Swapping side chains on a minibinder for a fish POU-specific domain

The starting design is a 74-residue helical minibinder, set against a POU-specific domain-containing protein from ray-finned fish (Actinopterygii).

Target sequence: LKILKNDLEELEQFARTFKQRRIKLGFTQGDVGLAMGKLYGNDFSQTTISRFEALNLSFKNMCKLKPLLEKWLTDAGNHHKQLH

Starting binder: PPPTAEEIWQLYREFRRLKRAILSLRGIPESRLEEEVRKLLAAIQKAKSEEEIAAILRPFIARAEKELEELKNQ

Predicted structure:
């Protein structure tokens, strides 16, 4: 597994954006973890979400979770828009 | 041997931790951390290999370590 110069920026920027959007949408870190279980069949703990937002996971796990959280965020944003 | 992706990731996390500690001791808002990180990332953009990324990271870490040590000795 290689780390490219853009990976550092992309992971940091997404983690920051994800936190901001989660808070704006009114979800706790625990809410996201449970929602991930409903969407993907595997719950994630509040601690895992917290560590992702703080960049406090291994590089492998950051890369694994990013696309899952990105999809959840897109779905949550679309649901929000659908209500208004 | 060349640095692994995990070693580079850990160096990056160490830099963030050092800068966060420095900002806290100086009474500067944590939101300024992203400006400090942006400087590092700009320097890394010219790197062409994992070796070059690590070579850029280590001096940033060393300077941050020195600054933190100096602040603790005030």

The binder's first helix lays Trp9 against target Leu8, Leu11, Leu55, Phe59 and Met62. Its second helix runs along the target's first helix, and its third meets the target's N-terminal tail.

All structures and changes in binding described here are computed predictions, unconfirmed by measurement. Each candidate is built on and compared with the template, the best design so far. Swapped residues always belong to the binder.

1. Q: Trp9 sits in that hydrophobic patch and hydrogen-bonds to the backbone of target Leu57, while Gln45 bonds to target Lys5 and Asn6. What happens with phenylalanine in place of Trp9 and alanine in place of Gln45? A: The candidate ranks worse. Phe9 keeps the packing but lacks the ring NH needed for the hydrogen bond, and Ala45 only grazes target Lys5. Either loss could explain the drop.

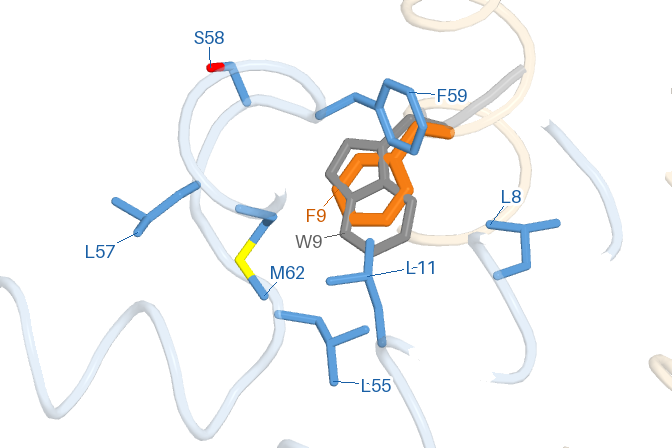
Phenylalanine (orange) in place of Trp9 (gray), with target residues in blue, including Leu8, Leu55, Leu57 and Phe59. Here and below, any dashes link polar atoms that lie close in one sampled model; the description keeps to bonds found in a majority of the models.

2. Q: Arg13 hydrogen-bonds to target Asn56 and the backbone of target Leu55, and Leu41 rests on target Leu8 and Glu9. How about tyrosine in place of Arg13 and phenylalanine in place of Leu41? A: The design becomes far less likely to bind, by the model. No reliable arrangement of the complex emerges, so there are no contacts to show which swap is responsible.

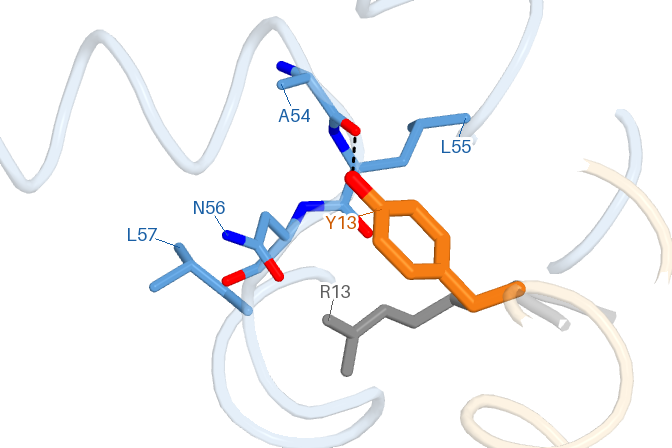
Tyrosine in place of Arg13, beside target Leu55, Asn56 and Leu57.

3. Q: Ile44 lies against target Lys5, and Glu65 has no lasting partner on the target. What comes of valine in place of Ile44 and arginine in place of Glu65? A: The pair is predicted to be helpful, and both swaps enter the template. Val44 still touches target Lys5, Arg65 stays clear of the target, and binder Ala47 loses a backbone hydrogen bond to that lysine. These contacts do not explain the gain.

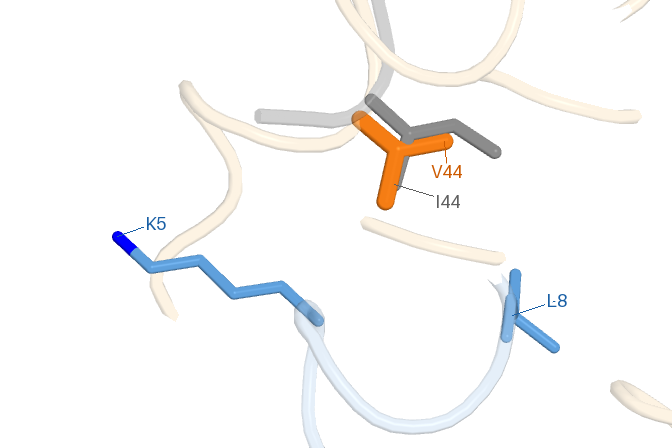
Valine in place of Ile44, near target Lys5 and Leu8.

4. Q: Ala5 nestles against target Lys2, Ile3 and Phe59, and Gln45 reaches target Lys5 and Asn6. How does the design take valine in place of Ala5 and asparagine in place of Gln45? A: It ranks far worse. Val5 keeps only target Phe59, and the shorter Asn45 misses target Asn6. Binder Ile8 and Glu50 also let go of target Ile3, suggesting that the branched valine may displace the tail.

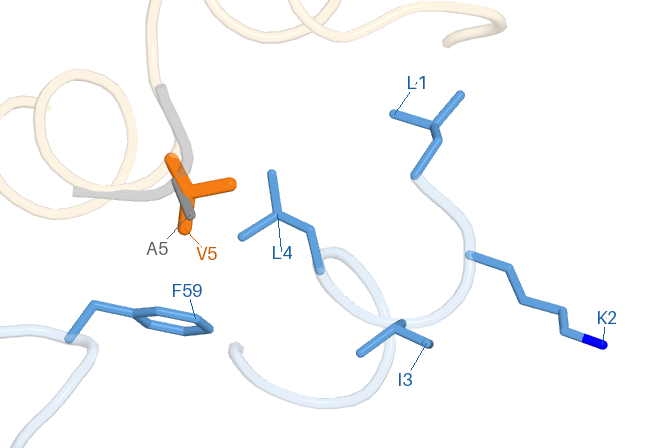
Valine in place of Ala5, with target Lys2, Ile3 and Phe59.

5. Q: Ala5 and Ile8 both touch target Ile3. What follows from proline in place of Ala5 and valine in place of Ile8? A: The swaps are predicted to weaken binding sharply. Pro5 keeps alanine's partners and adds target Leu1, Val8 still meets target Ile3, and binder Gln45 loses its bond to target Asn6. So little is lost that the cause is unclear.

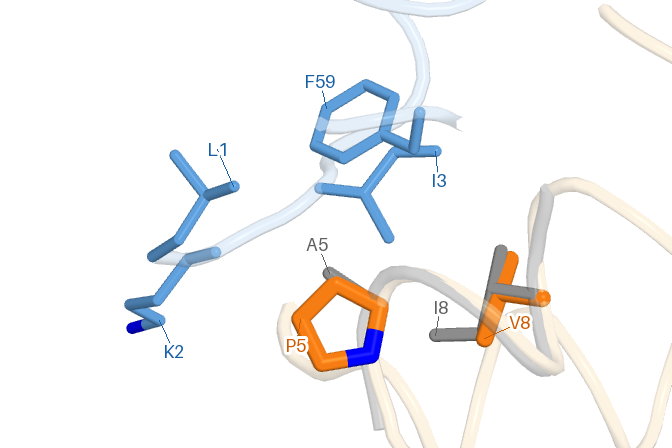
Proline in place of Ala5 and valine in place of Ile8, near target Lys2, Ile3 and Phe59.

6. Q: Arg13 bonds to target Leu55 and Asn56, while Glu34 sits near the like-charged target Glu12. What is the effect of lysine in place of Arg13 and methionine in place of Glu34? A: A large decline in predicted binding. Lys13 keeps the bond to target Leu55 but loses target Asn56, and Met34 finds no steady partner. Binder Leu41 and Val44 slip off target Leu8 and Lys5, which may outweigh any relief from repulsion.

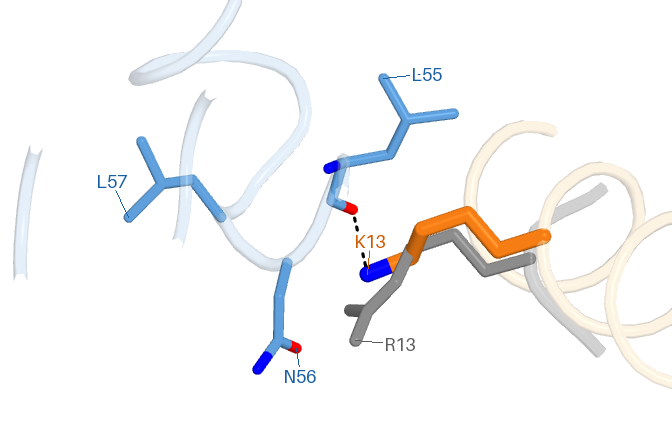
Lysine in place of Arg13, beside target Leu55, Asn56 and Leu57.

7. Q: With Arg13 on the target's Leu55 loop and Glu34 near target Glu12, what about glutamine in place of Arg13 and arginine in place of Glu34? A: This candidate ranks better and becomes the template. Gln13 bonds to the backbone of both target Leu55 and Leu57, plausibly because an amide can donate and accept hydrogen bonds. Arg34 leans on target Arg16 despite their shared charge. Neither swap can be credited alone.

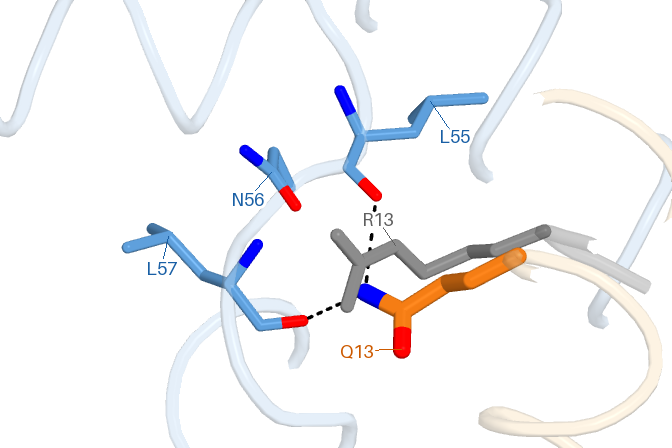
Glutamine in place of Arg13, beside target Leu55, Asn56 and Leu57.

8. Q: Binder Arg16 rests on target Leu55, and Ile53 on target Lys5. How do histidine in place of Arg16 and tyrosine in place of Ile53 fare? A: Together they are predicted to be highly deleterious. The binder has no dependable placement, so crowding of the target's tail by tyrosine is only a guess.

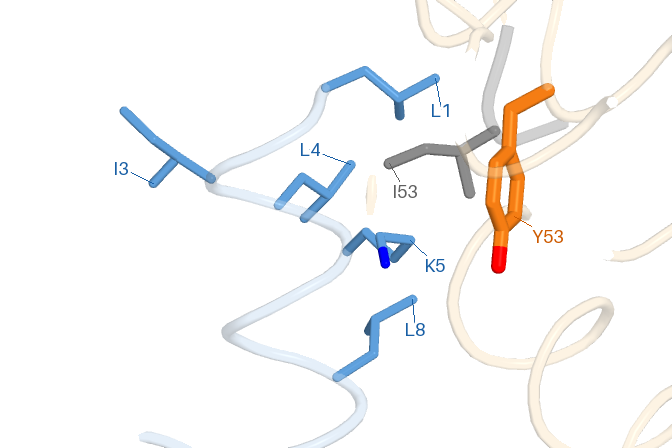
Tyrosine in place of Ile53, near target Ile3, Leu4 and Lys5.

9. Q: Glu50 touches target Lys2 and Ile3 and bonds to the latter's backbone, while Ile53 covers target Lys5. What do isoleucine in place of Glu50 and glutamine in place of Ile53 do? A: They make binding much less likely, by the model. Ile50 shifts to target Leu4, Gln53 merely brushes the tail, and binder Ala5 and Ile8 lose target Ile3. The glutamate's hydrogen bond may help hold the tail in position.

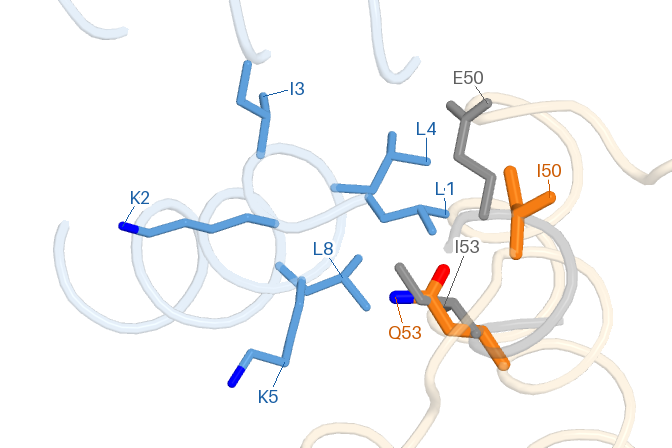
Isoleucine in place of Glu50 and glutamine in place of Ile53, along target Leu1 to Lys5.

10. Q: Gln13 bonds to the backbone of target Leu55 and Leu57, and Val44 touches target Lys5. Where do proline in place of Gln13 and isoleucine in place of Val44 lead? A: To a far worse rank, with no trustworthy model of the complex. The starting design accommodates Ile44, so suspicion falls on proline, which cannot make glutamine's bonds and tends to break helices.

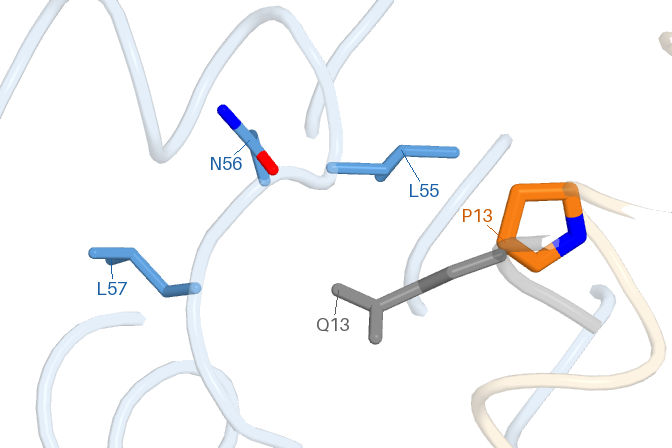
Proline in place of Gln13, beside target Leu55, Asn56 and Leu57.

11. Q: Gln13 again faces the target's Leu55 loop, and Val44 faces target Lys5. What of tryptophan in place of each? A: The pair is predicted to be very harmful, and the binder's position is left uncertain. The large rings may not fit, though the cost cannot be divided between them.

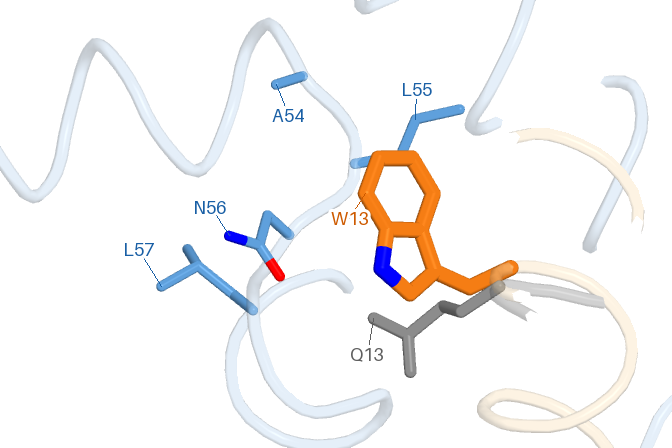
Tryptophan in place of Gln13, near target Ala54 to Leu57.

12. Q: Binder Arg16 touches target Leu55, and Gln45 bonds to target Lys5 and Asn6. How does the model treat histidine in place of Arg16 and phenylalanine in place of Gln45? A: The candidate ranks far below the template. His16 touches target Glu12 and Leu55. Phe45 keeps its backbone bond to target Lys5 but cannot bond to target Asn6. Binder Arg34 and Leu41 lose contacts too, so the second helix may sit less well.

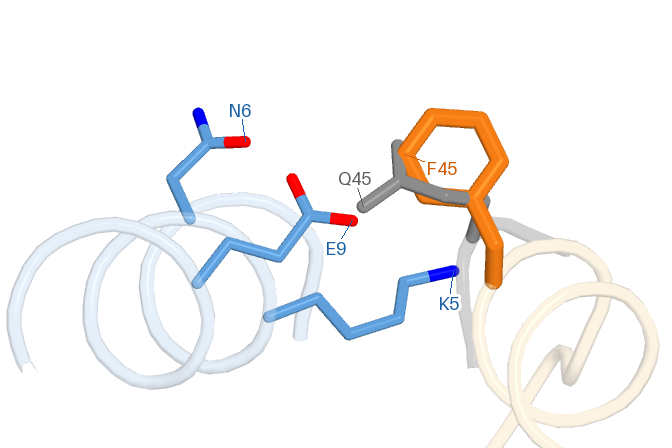
Phenylalanine in place of Gln45, near target Lys5, Asn6 and Glu9.

13. Q: Glu6 lies on target Ser58 and Phe59, bonding to the latter's backbone, and Glu50 holds target Lys2 and Ile3. What results from glutamine in place of Glu6 and arginine in place of Glu50? A: Predicted binding is much weaker. Gln6 keeps the hydrogen bond but stops packing on target Phe59, and Arg50 moves to target Leu4. Arginine cannot accept a hydrogen bond as glutamate does, and its charge may disfavor the lysine-rich tail.

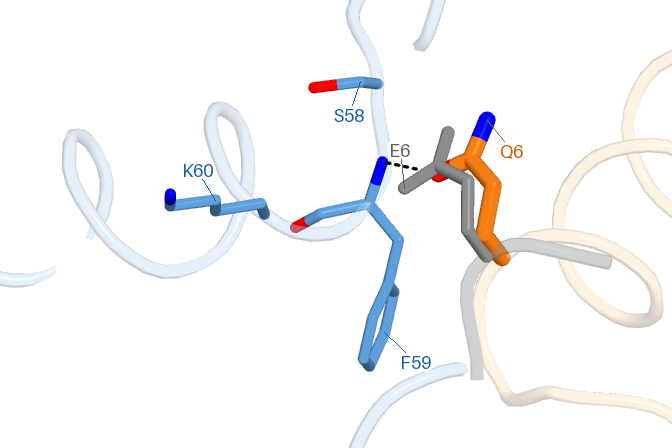
Glutamine in place of Glu6, beside target Ser58, Phe59 and Lys60.

14. Q: Arg34 leans on target Arg16, and Val44 on target Lys5. What happens with lysine in place of Arg34 and glutamate in place of Val44? A: The swaps are predicted to be strongly deleterious. Lys34 keeps the repulsion without the packing, and Glu44 makes a backbone bond to target Lys5 but no salt bridge. The binder shifts, and its Ala5 and Ile8 lose target Ile3. Position 44 may prefer a nonpolar side chain.

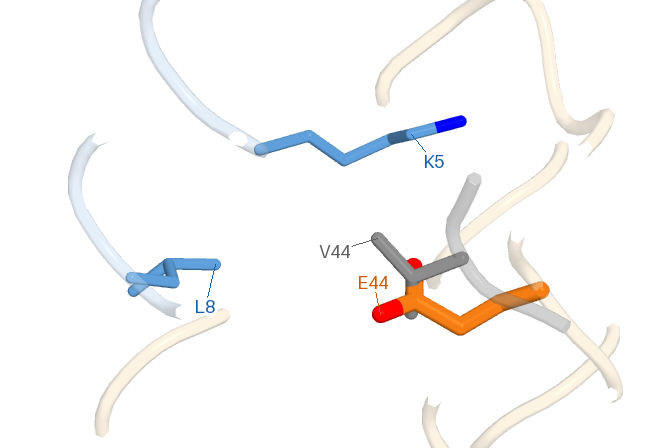
Glutamate in place of Val44, near target Lys5 and Leu8.

15. Q: Trp9 fills the target's hydrophobic patch, and Tyr12 touches target Leu8. How about phenylalanine in place of Trp9 and methionine in place of Tyr12? A: The design ranks much worse. Met12 retains target Leu8, but Phe9 loses target Ile3, Leu11 and Leu55, along with the bond to target Leu57. That bond is missing in both phenylalanine candidates, which suggests the indole matters.

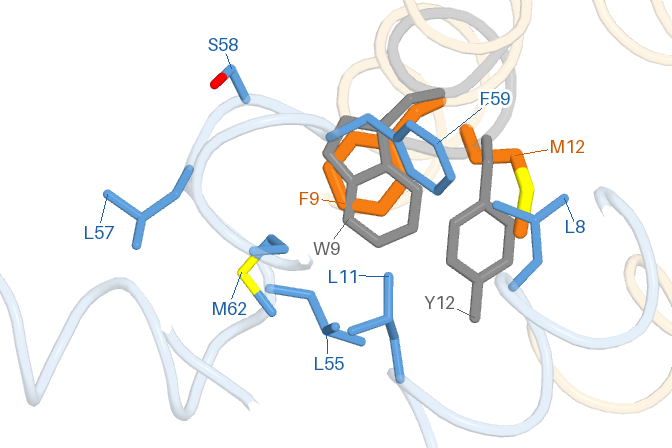
Phenylalanine in place of Trp9 and methionine in place of Tyr12, with target Leu8, Leu11, Leu55 and Phe59.

16. Q: Binder Arg16 rests on target Leu55, and Leu41 on target Leu8 and Glu9. What comes of alanine in place of Arg16 and lysine in place of Leu41? A: Binding is far less likely, by the model. Lys41 forms salt bridges with target Glu9 and Glu12 but leaves target Leu8, Ala16 has no steady contact, and the hold on target Ile3 loosens. Exposed charge pairs probably cannot repay the lost packing.

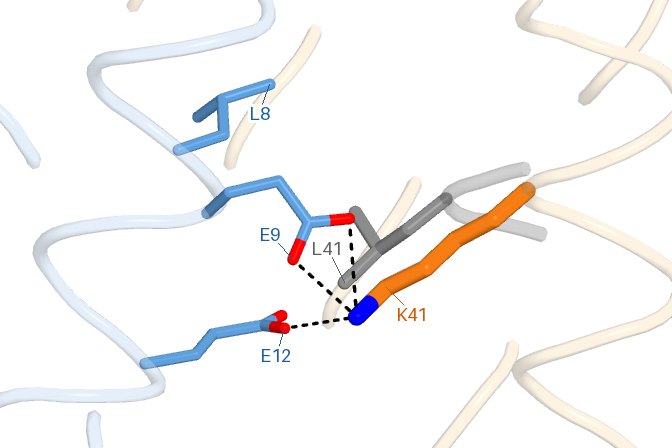
Lysine in place of Leu41, near target Leu8, Glu9 and Glu12.

17. Q: Glu6 bonds to the backbone of target Phe59, and Glu50 to that of target Ile3. What do aspartate in place of Glu6 and proline in place of Glu50 bring? A: They are predicted to weaken binding greatly. Asp6 hardly reaches target Phe59, and Pro50 touches only target Leu1. Both hydrogen bonds vanish, probably because aspartate is too short and proline's side chain is nonpolar.

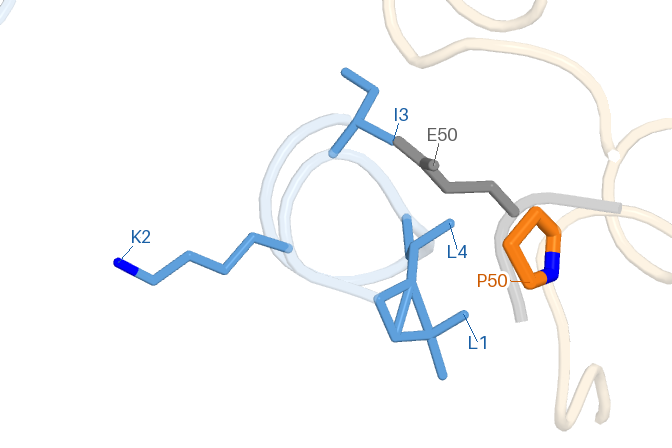
Proline in place of Glu50, along target Leu1 to Leu4.

18. Q: Arg38 has no regular target contact, and Leu41 lies on target Leu8 and Glu9. What is the effect of lysine in place of Arg38 and phenylalanine in place of Leu41? A: The pair is predicted to be beneficial, and both swaps are kept. Lys38 stays off the target, while Phe41 keeps leucine's partners and extends to target Glu12. The broader ring is the likelier contributor, though it is not tested alone. Its fit here suggests that tyrosine at position 13 is the main trouble in candidate 2.

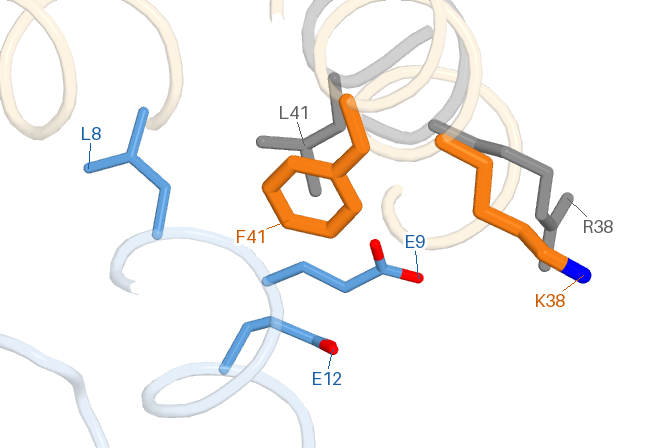
Phenylalanine in place of Leu41 and lysine in place of Arg38, with target Leu8, Glu9 and Glu12.

Candidate 18 is the best overall, carrying Gln13, Arg34, Lys38, Phe41, Val44 and Arg65. It ranks far better than the starting design, and its interface is predicted with confidence.

Final binder: PPPTAEEIWQLYQEFRRLKRAILSLRGIPESRLREEVKKLFAAVQKAKSEEEIAAILRPFIARARKELEELKNQ

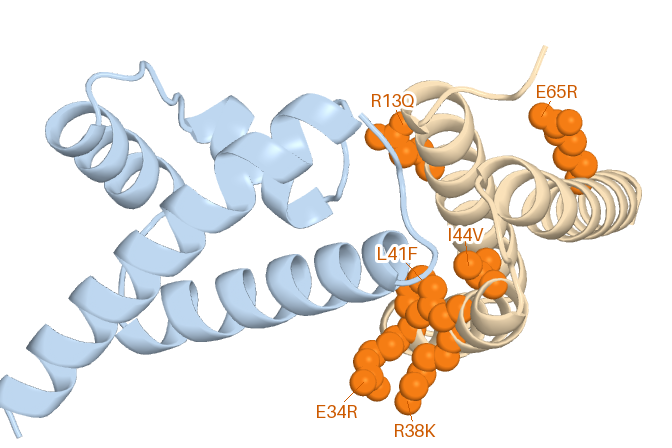
The final complex, with the target pale blue, the binder pale orange and side chains that differ from the start as orange spheres.

What does this target want from a binder? Because the swaps come in pairs, each preference is an inference. The predictions favor tryptophan at binder position 9, filling the hydrophobic patch and bonding to the backbone of target Leu57, with glutamine at 13 bonding to the same loop. Along the target's first helix, they favor phenylalanine at 41 over target Leu8, a small nonpolar residue at 44 against target Lys5, and glutamine at 45 reaching target Asn6.

They also favor keeping hold of the target's tail through binder Ala5, Ile8, Glu50 and Ile53, and keeping binder Glu6 on the backbone of target Phe59. Binder Tyr12 and Arg16 add packing on target Leu55, and arginine is acceptable at 34 despite the nearby positive charge.

The predictions argue against rings or proline at binder position 13, anything larger than alanine at 5, replacing the glutamates at 6 and 50, and trading nonpolar packing at 41 or 44 for charge.